Point mutations in a minibinder designed against archaeal Alba

The target was Alba, a DNA- and RNA-binding protein from Archaea. The site was a mostly helical surface with adjoining loops, where nonpolar side chains lay alongside small polar and positively charged ones. All effects on binding described here, like the structures behind them, were predicted by computation and were not measured in experiments.

Target sequence: MSTDERVYVGSKPILAYVTAVLTAFSRADSVNVMARGRAISSAVDIVEVTRRRFMSDIKVDDISIGTEILGEEGNKRNVSTITIKLSKP

Starting design, a minibinder of 66 residues: DEDLYRRVREAMEEVLRANGEPATVEVPPEDDGVAVFILPGEEPPRMTRDMLREVLANLEEYLREQ

Folding the sequences together gives this model.
């Protein structure tokens, strides 16, 4: 039974997330790189650095975009989201 | 913590080399809890010592499983 791993992109340097993706592939056949708002650009950077420099044989199986509503009543806002699904052959 | 920087450098070079990339990695000395780790052709990231330990642990796990 194959498993999925998730890497949630925050404010750490890209290299920290790239190495997390590498390790996630040690545990799973697919890895989802997930980000919101300003971190979306970093998520794309992370996937591309991983593919170009660290694991050239991984595939991007899916890219899903969406919106989350964050905050409390009276101060809610929409935040864009991305999920990039990666697999190795 | 000279050993930490050396271990990160060596692990990173090994992973890059295994992927067919020419690899020279410089890890400058720590400056007030900020370490700069340089990959060829990229803007150097600023990382704390704790972040470098996280990177090292991930790299070592990845290399062990190869």
């Amino acid at each position: 039974m194959s498993t999925d791993e998730r890497v949630y992109v925050g404010s750490k340097p890209i290299l920290a997330y790239v190495t997390a993706v590498l390790t996630a592939f040690s545990r799973a056949d697919s890895v989802n790189v997930m980000a919101r708002g300003r971190a979306i650009s970093s998520a794309v950077d992370i996937v591309e650095v991983t593919r170009r420099r660290f694991m050239s044989d991984i595939k991007v199986d899916d890219i899903s975009i969406g919106t989350e509503i964050l905050g409390e009543e009276g101060n809610k806002r929409n935040v864009s989201t991305i999920t990039i699904k990666l697999s190795k052959p | 913590d000279e050993d930490l920087y050396r271990r990160v450098r060596e692990a990173m070079e090994e992973v890059l080399r295994a992927n067919g990339e020419p690899a020279t990695v410089e890890v400058p000395p720590e400056d007030d809890g900020v370490a700069v780790f340089i990959l060829p052709g990229e803007e150097p990231p600023r990382m704390t010592r704790d972040m470098l330990r996280e990177v090292l642990a991930n790299l070592e796990e990845y290399l062990r499983e190869q």

In the starting model, the binder's first helix met target Arg53 and Phe54, its strands lay against target Leu15, and its second helix ran along the target from Lys12 to Arg27. Each variant carried one mutation in the binder and was compared with its parent, the best design up to that point.

Glutamine in place of Val55, in the second helix, was predicted to impair binding. The valine had rested against target Ala16, whereas the variant could not be placed on the target with confidence. A longer, polar side chain probably suited this small nonpolar spot less well, and valine was kept.

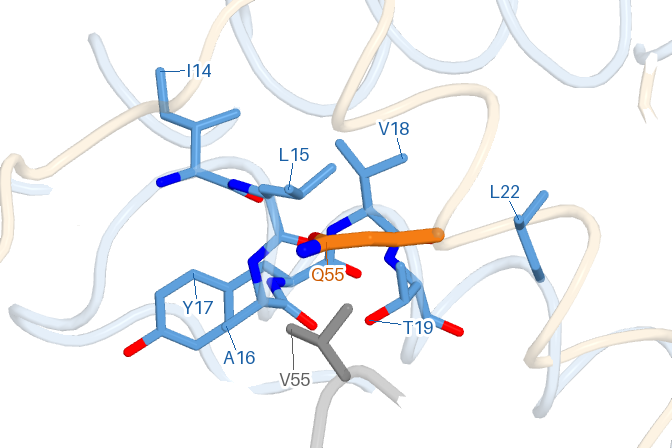
Glutamine (orange) in place of Val55 (gray), overlaid on the parent's pose, with target residues including Leu15, Ala16 and Thr19 in blue. The close-ups each come from a single predicted structure, whose polar contacts are dashed; the description keeps to bonds found in a majority of the models.

Serine in place of Glu21, in the loop after the first helix, was also predicted to impair binding. The glutamate had lain against target Arg53 and formed a salt bridge with it. No reliable arrangement emerged for the variant, but a short, neutral serine cannot form such a bridge, which may explain the result.

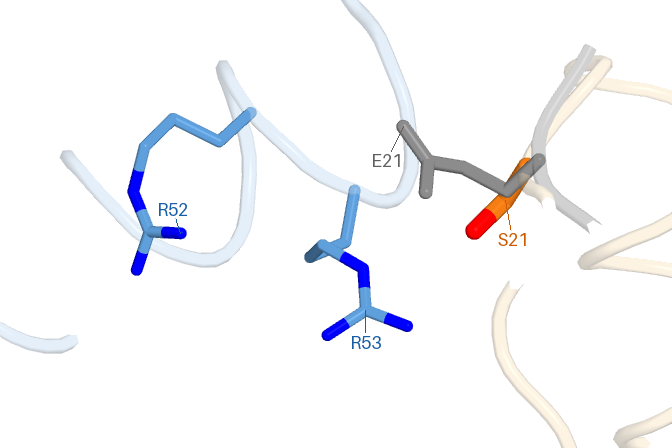
Serine in place of Glu21, overlaid on the parent's pose, near target Arg52 and Arg53.

With tyrosine in place of Val15, in the first helix, the prediction was impaired binding. Valine had touched target Phe54, and the variant's position on the target was uncertain. The much larger ring may have crowded the space between the helix and that phenylalanine.

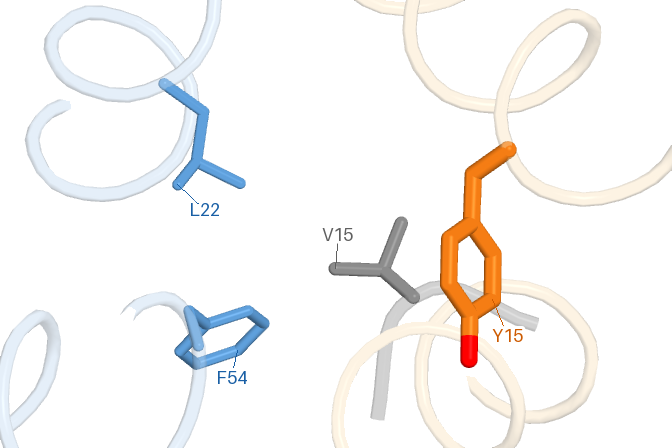
Tyrosine in place of Val15, superimposed on the parent's pose, with target Leu22 and Phe54.

Tryptophan in place of Tyr62, toward the end of the second helix, was predicted to impair binding. The tyrosine had packed against target Leu22, while the variant gave no dependable model of the complex. Both side chains are aromatic, so the difference may have come from tryptophan's greater bulk.

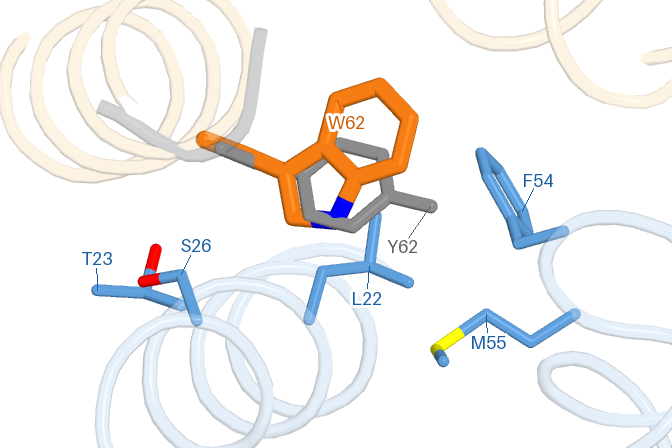
Tryptophan in place of Tyr62, with target Leu22, Thr23, Ser26, Phe54 and Met55.

Histidine in place of Tyr62 was predicted to leave binding about unchanged. The variant's placement was uncertain, so it was unclear whether histidine preserved the contact with target Leu22. Taken with the tryptophan result, this suggested that the position tolerated a smaller ring more readily than a larger one. Tyrosine was retained.

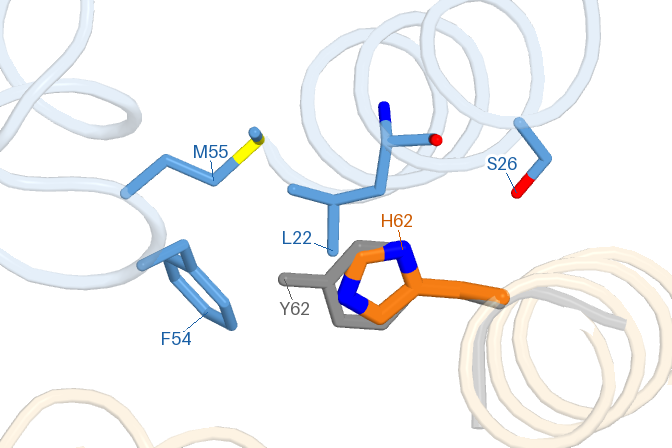
Histidine in place of Tyr62, with target Leu22, Ser26, Phe54 and Met55.

The variant with isoleucine in place of Met47, in the second strand, showed impaired binding in the prediction. Methionine had reached target Pro13, Leu15 and Ala16, and no contacts could be confidently assigned to its replacement. Isoleucine is also nonpolar, but it is shorter and branches near the backbone, so it may have been unable to follow the same surface. The starting design remained the parent.

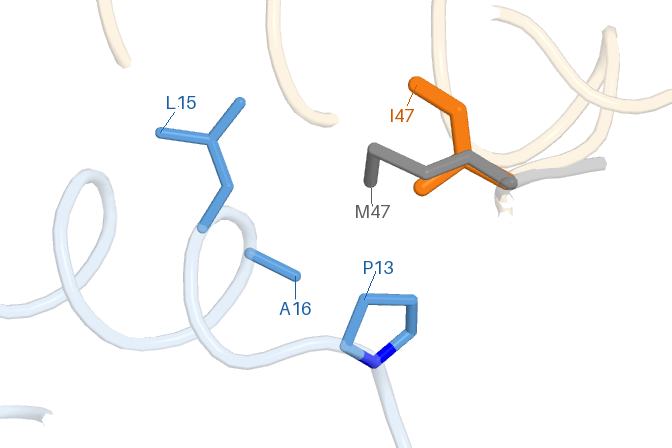
Isoleucine in place of Met47, overlaid on the parent's pose, beside target Pro13, Leu15 and Ala16.

Glutamate in place of Met51, in the second helix, was predicted to improve binding. Both side chains lay against target Pro13, so the contacts did not explain the gain. A negative charge might have been welcome near target Lys12, although Glu51 formed no salt bridge in the model. This variant became the parent.

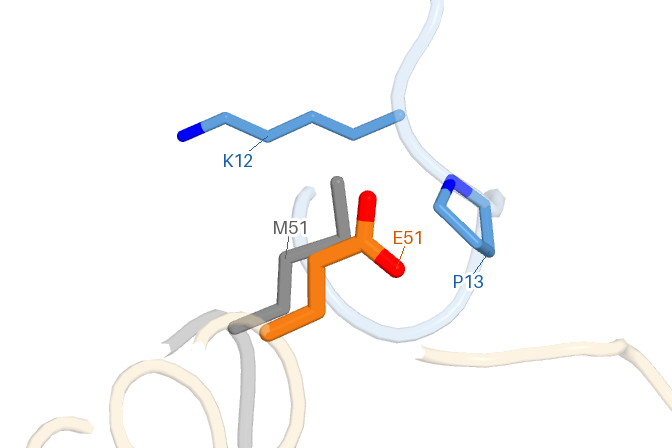
Glutamate in place of Met51, beside target Lys12 and Pro13.

Isoleucine in place of Phe37, in the first strand, was predicted to improve binding greatly. The phenylalanine had touched target Leu15 in the starting design but made no consistent target contact in the parent, whereas isoleucine settled against that leucine. Elsewhere, binder Leu39 gained contact with target Arg53, and binder Pro45 with target Leu15. At the same time, binder Val15 lost contact with target Phe54, and binder Glu21 lost both its packing and its salt bridge with target Arg53. The more compact side chain may have let the strands sit closer to the target, redistributing the contacts around them. The variant, carrying Ile37 and Glu51, became the parent.

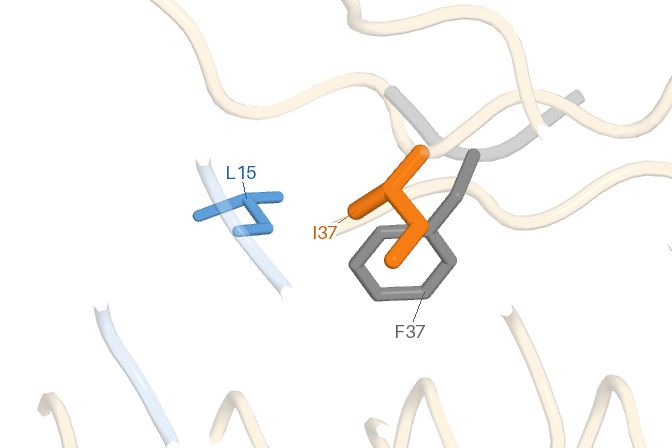
Isoleucine in place of Phe37, beside target Leu15.

Glutamate in place of Leu16, in the first helix, was predicted to impair binding severely. Leucine had nestled against target Arg53 and Phe54, and the variant had no well-defined placement. Although a glutamate can pair with arginine, this one would probably have pressed a charge against the phenylalanine ring while removing nonpolar packing.

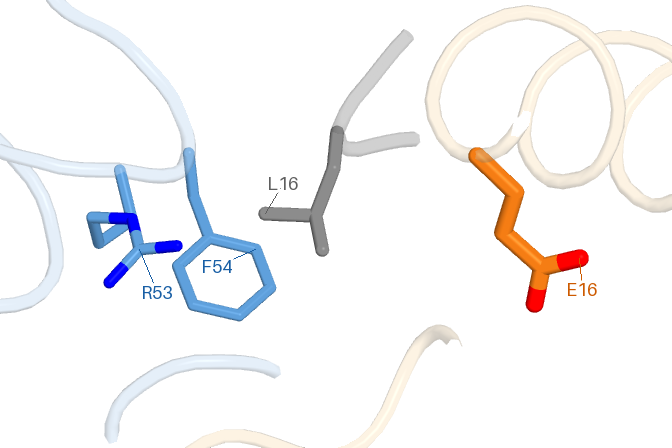
Glutamate in place of Leu16, superimposed on the parent's pose, with target Arg53 and Phe54.

For aspartate in place of Glu54, in the second helix, the model predicted greatly impaired binding. Glutamate had both packed against target Lys12 and formed a salt bridge with it. Aspartate, shorter by one methylene group, kept the bridge but lost the packing. Reach therefore seemed to matter as well as charge, although so small a change in contacts did not fully account for so large an effect.

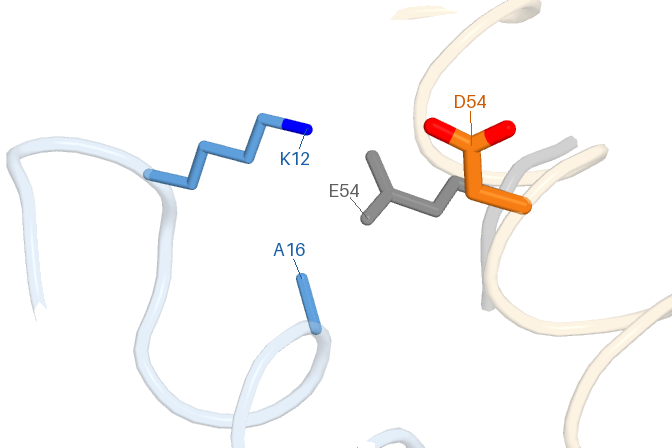
Aspartate in place of Glu54, with target Lys12 and Ala16.

Glycine in place of Glu42, in the loop between the strands, was predicted to impair binding strongly. In the parent, the glutamate formed salt bridges with target Arg52 and Arg53, whereas glycine made no lasting contact. Binder Leu39 also parted from target Phe54. New contacts from binder Val15 to target Phe54 and from binder Met47 to target Leu15 did not compensate. The lost charge pairing was a likely cause, and glycine may also have loosened the loop.

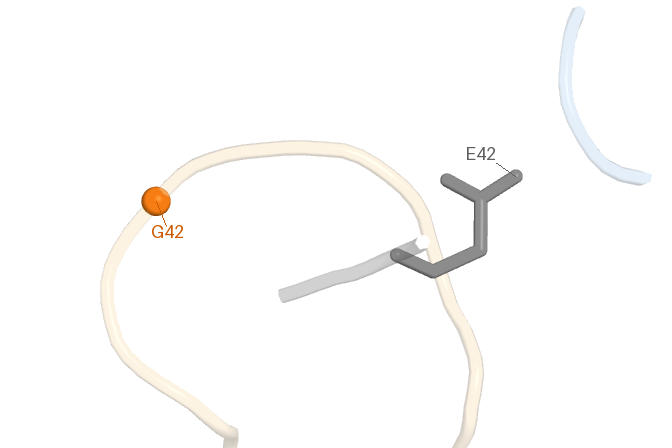
Glycine in place of Glu42, with the parent overlaid on the variant's pose and no target residue near enough to be drawn.

Glutamate in place of Met47 was predicted to impair binding by a wide margin. In this parent the methionine rested on target Pro13, and the variant could not be positioned reliably. A charged group was probably a poor match for that nonpolar surface. Together with the earlier isoleucine variant, this pointed to a preference for a side chain that was both flexible and uncharged.

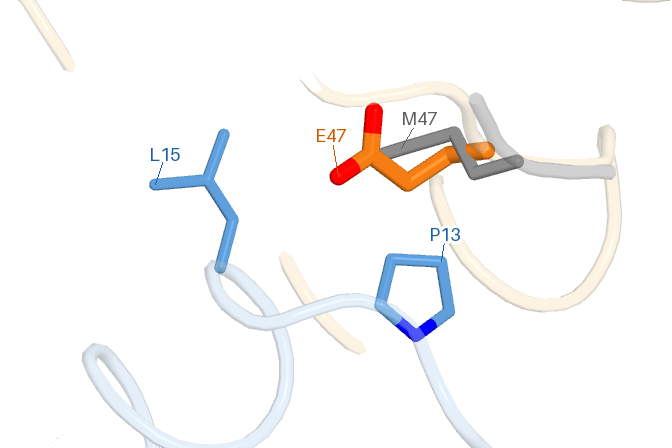
Glutamate in place of Met47, beside target Pro13 and Leu15.

With leucine in place of Asn58, in the second helix, binding was predicted to be greatly impaired. The asparagine had packed against target Thr19 and hydrogen-bonded to it, and it had also made a backbone hydrogen bond with target Thr23. The variant yielded no trustworthy complex. Leucine is similar in size but has no amide group, so it may have left the hydroxyl of target Thr19 covered and without a partner.

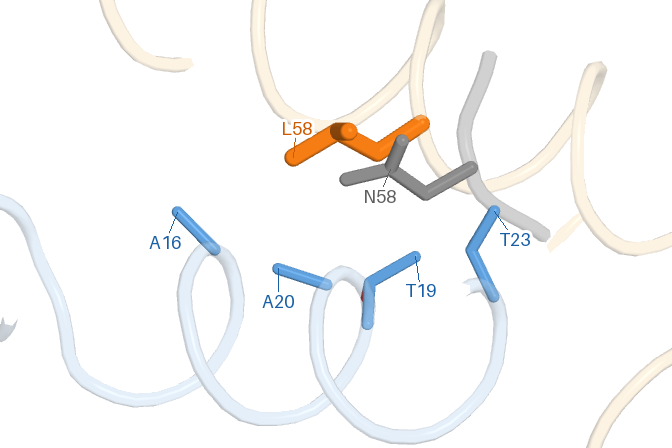
Leucine in place of Asn58, with target Ala16, Thr19, Ala20 and Thr23.

Tyrosine in place of Leu39, in the loop after the first strand, was predicted to impair binding severely. The leucine had fitted against target Arg53 and Phe54, and the model did not settle on a convincing position for the variant. There may have been too little room there for a long, rigid ring.

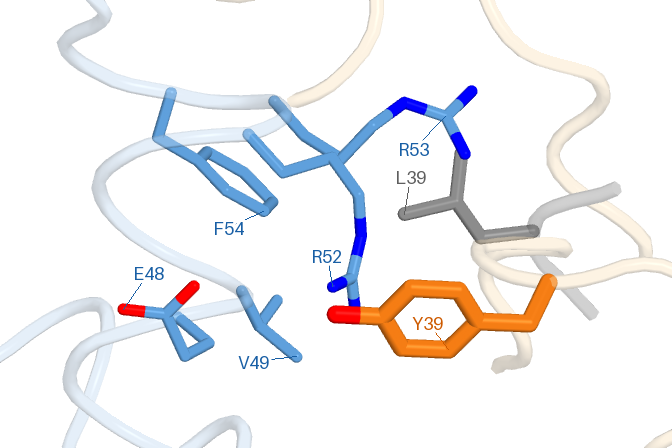
Tyrosine in place of Leu39, overlaid on the parent's pose, near target Val49, Arg52, Arg53 and Phe54.

Alanine in place of Leu16 was predicted to impair binding greatly. Leucine had covered target Arg53 and Phe54, which a methyl group would be unlikely to reach, though the variant's own contacts remained uncertain. Because alanine and glutamate both fared much worse than leucine, the simplest shared explanation was the loss of nonpolar bulk. The parent was still the design with Ile37 and Glu51.

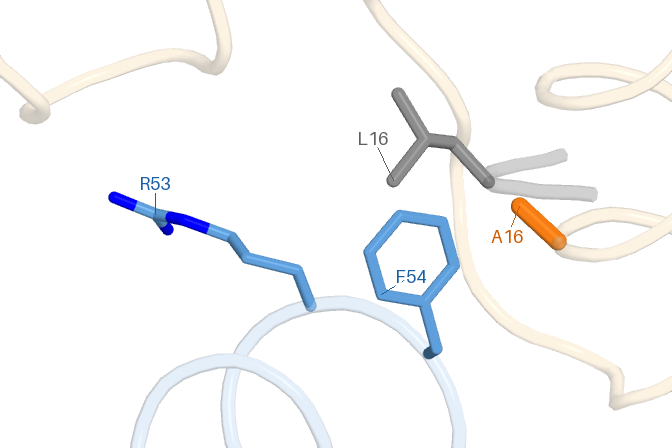
Alanine in place of Leu16, with target Arg53 and Phe54.

Valine in place of Pro45, in the second strand, was predicted to improve binding. Proline had touched target Leu15, and valine kept that contact while also reaching target Pro13. Elsewhere, binder Tyr62 gained contact with target Met55. The broader nonpolar coverage may have helped, as may valine's greater suitability for a strand. The mutation was carried forward.

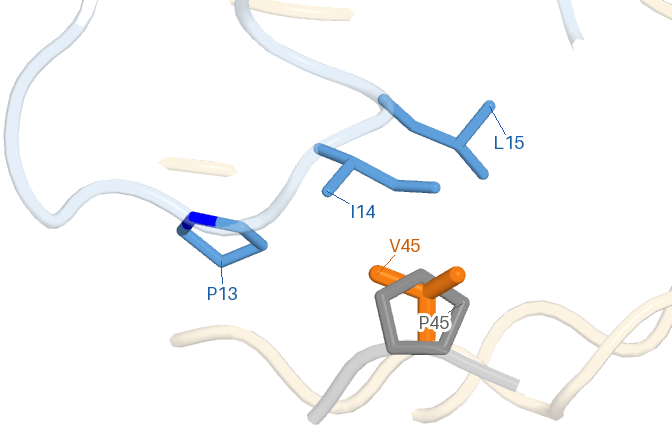
Valine in place of Pro45, beside target Pro13, Ile14 and Leu15.

The best design overall had isoleucine in place of Phe37, valine in place of Pro45 and glutamate in place of Met51. Together these mutations were predicted to improve binding greatly over the starting design, and the interface was modelled with confidence.

Final design: DEDLYRRVREAMEEVLRANGEPATVEVPPEDDGVAVIILPGEEPVRMTRDELREVLANLEEYLREQ

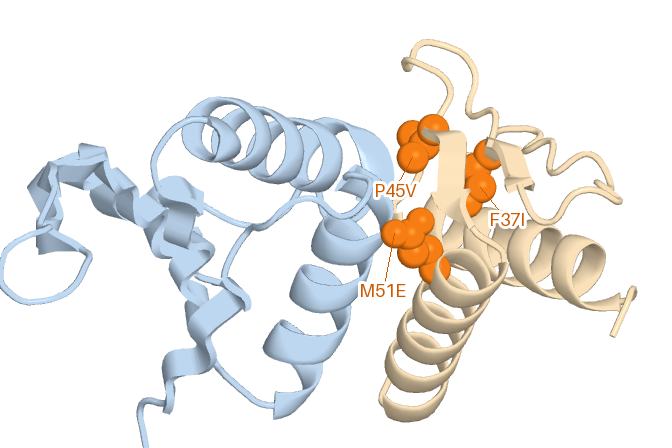
The whole final complex, with the target in pale blue, the binder in pale orange and the side chains that differ from the starting design as orange spheres.

The predictions favored a binder that covered two nonpolar areas of Alba with closely fitting side chains. At target Pro13 and Leu15, these were the compact, branched Ile37 and Val45 of the binder and its flexible Met47, with binder Val55 on neighboring target Ala16. At target Arg53 and Phe54, they were binder Leu16 and Leu39, both medium-sized and aliphatic. Binder Met12 added packing in that area, and binder Asn19 and the backbone of Pro40 added hydrogen bonds, but these positions were not varied.

Around those areas, the predictions favored matched polar partners: the amide of binder Asn58 for target Thr19, the long acidic side chain of binder Glu54 for target Lys12, and binder Glu42 for target Arg52 and Arg53. Glutamate was also preferred to methionine at binder position 51, and tyrosine or histidine served about equally at position 62. The predictions disfavored larger rings at binder positions 15, 37, 39 and 62, polar or charged side chains at positions 16, 47 and 55, a nonpolar replacement for Asn58, and shortening of Leu16 or of the glutamates that reached the target's positive charges.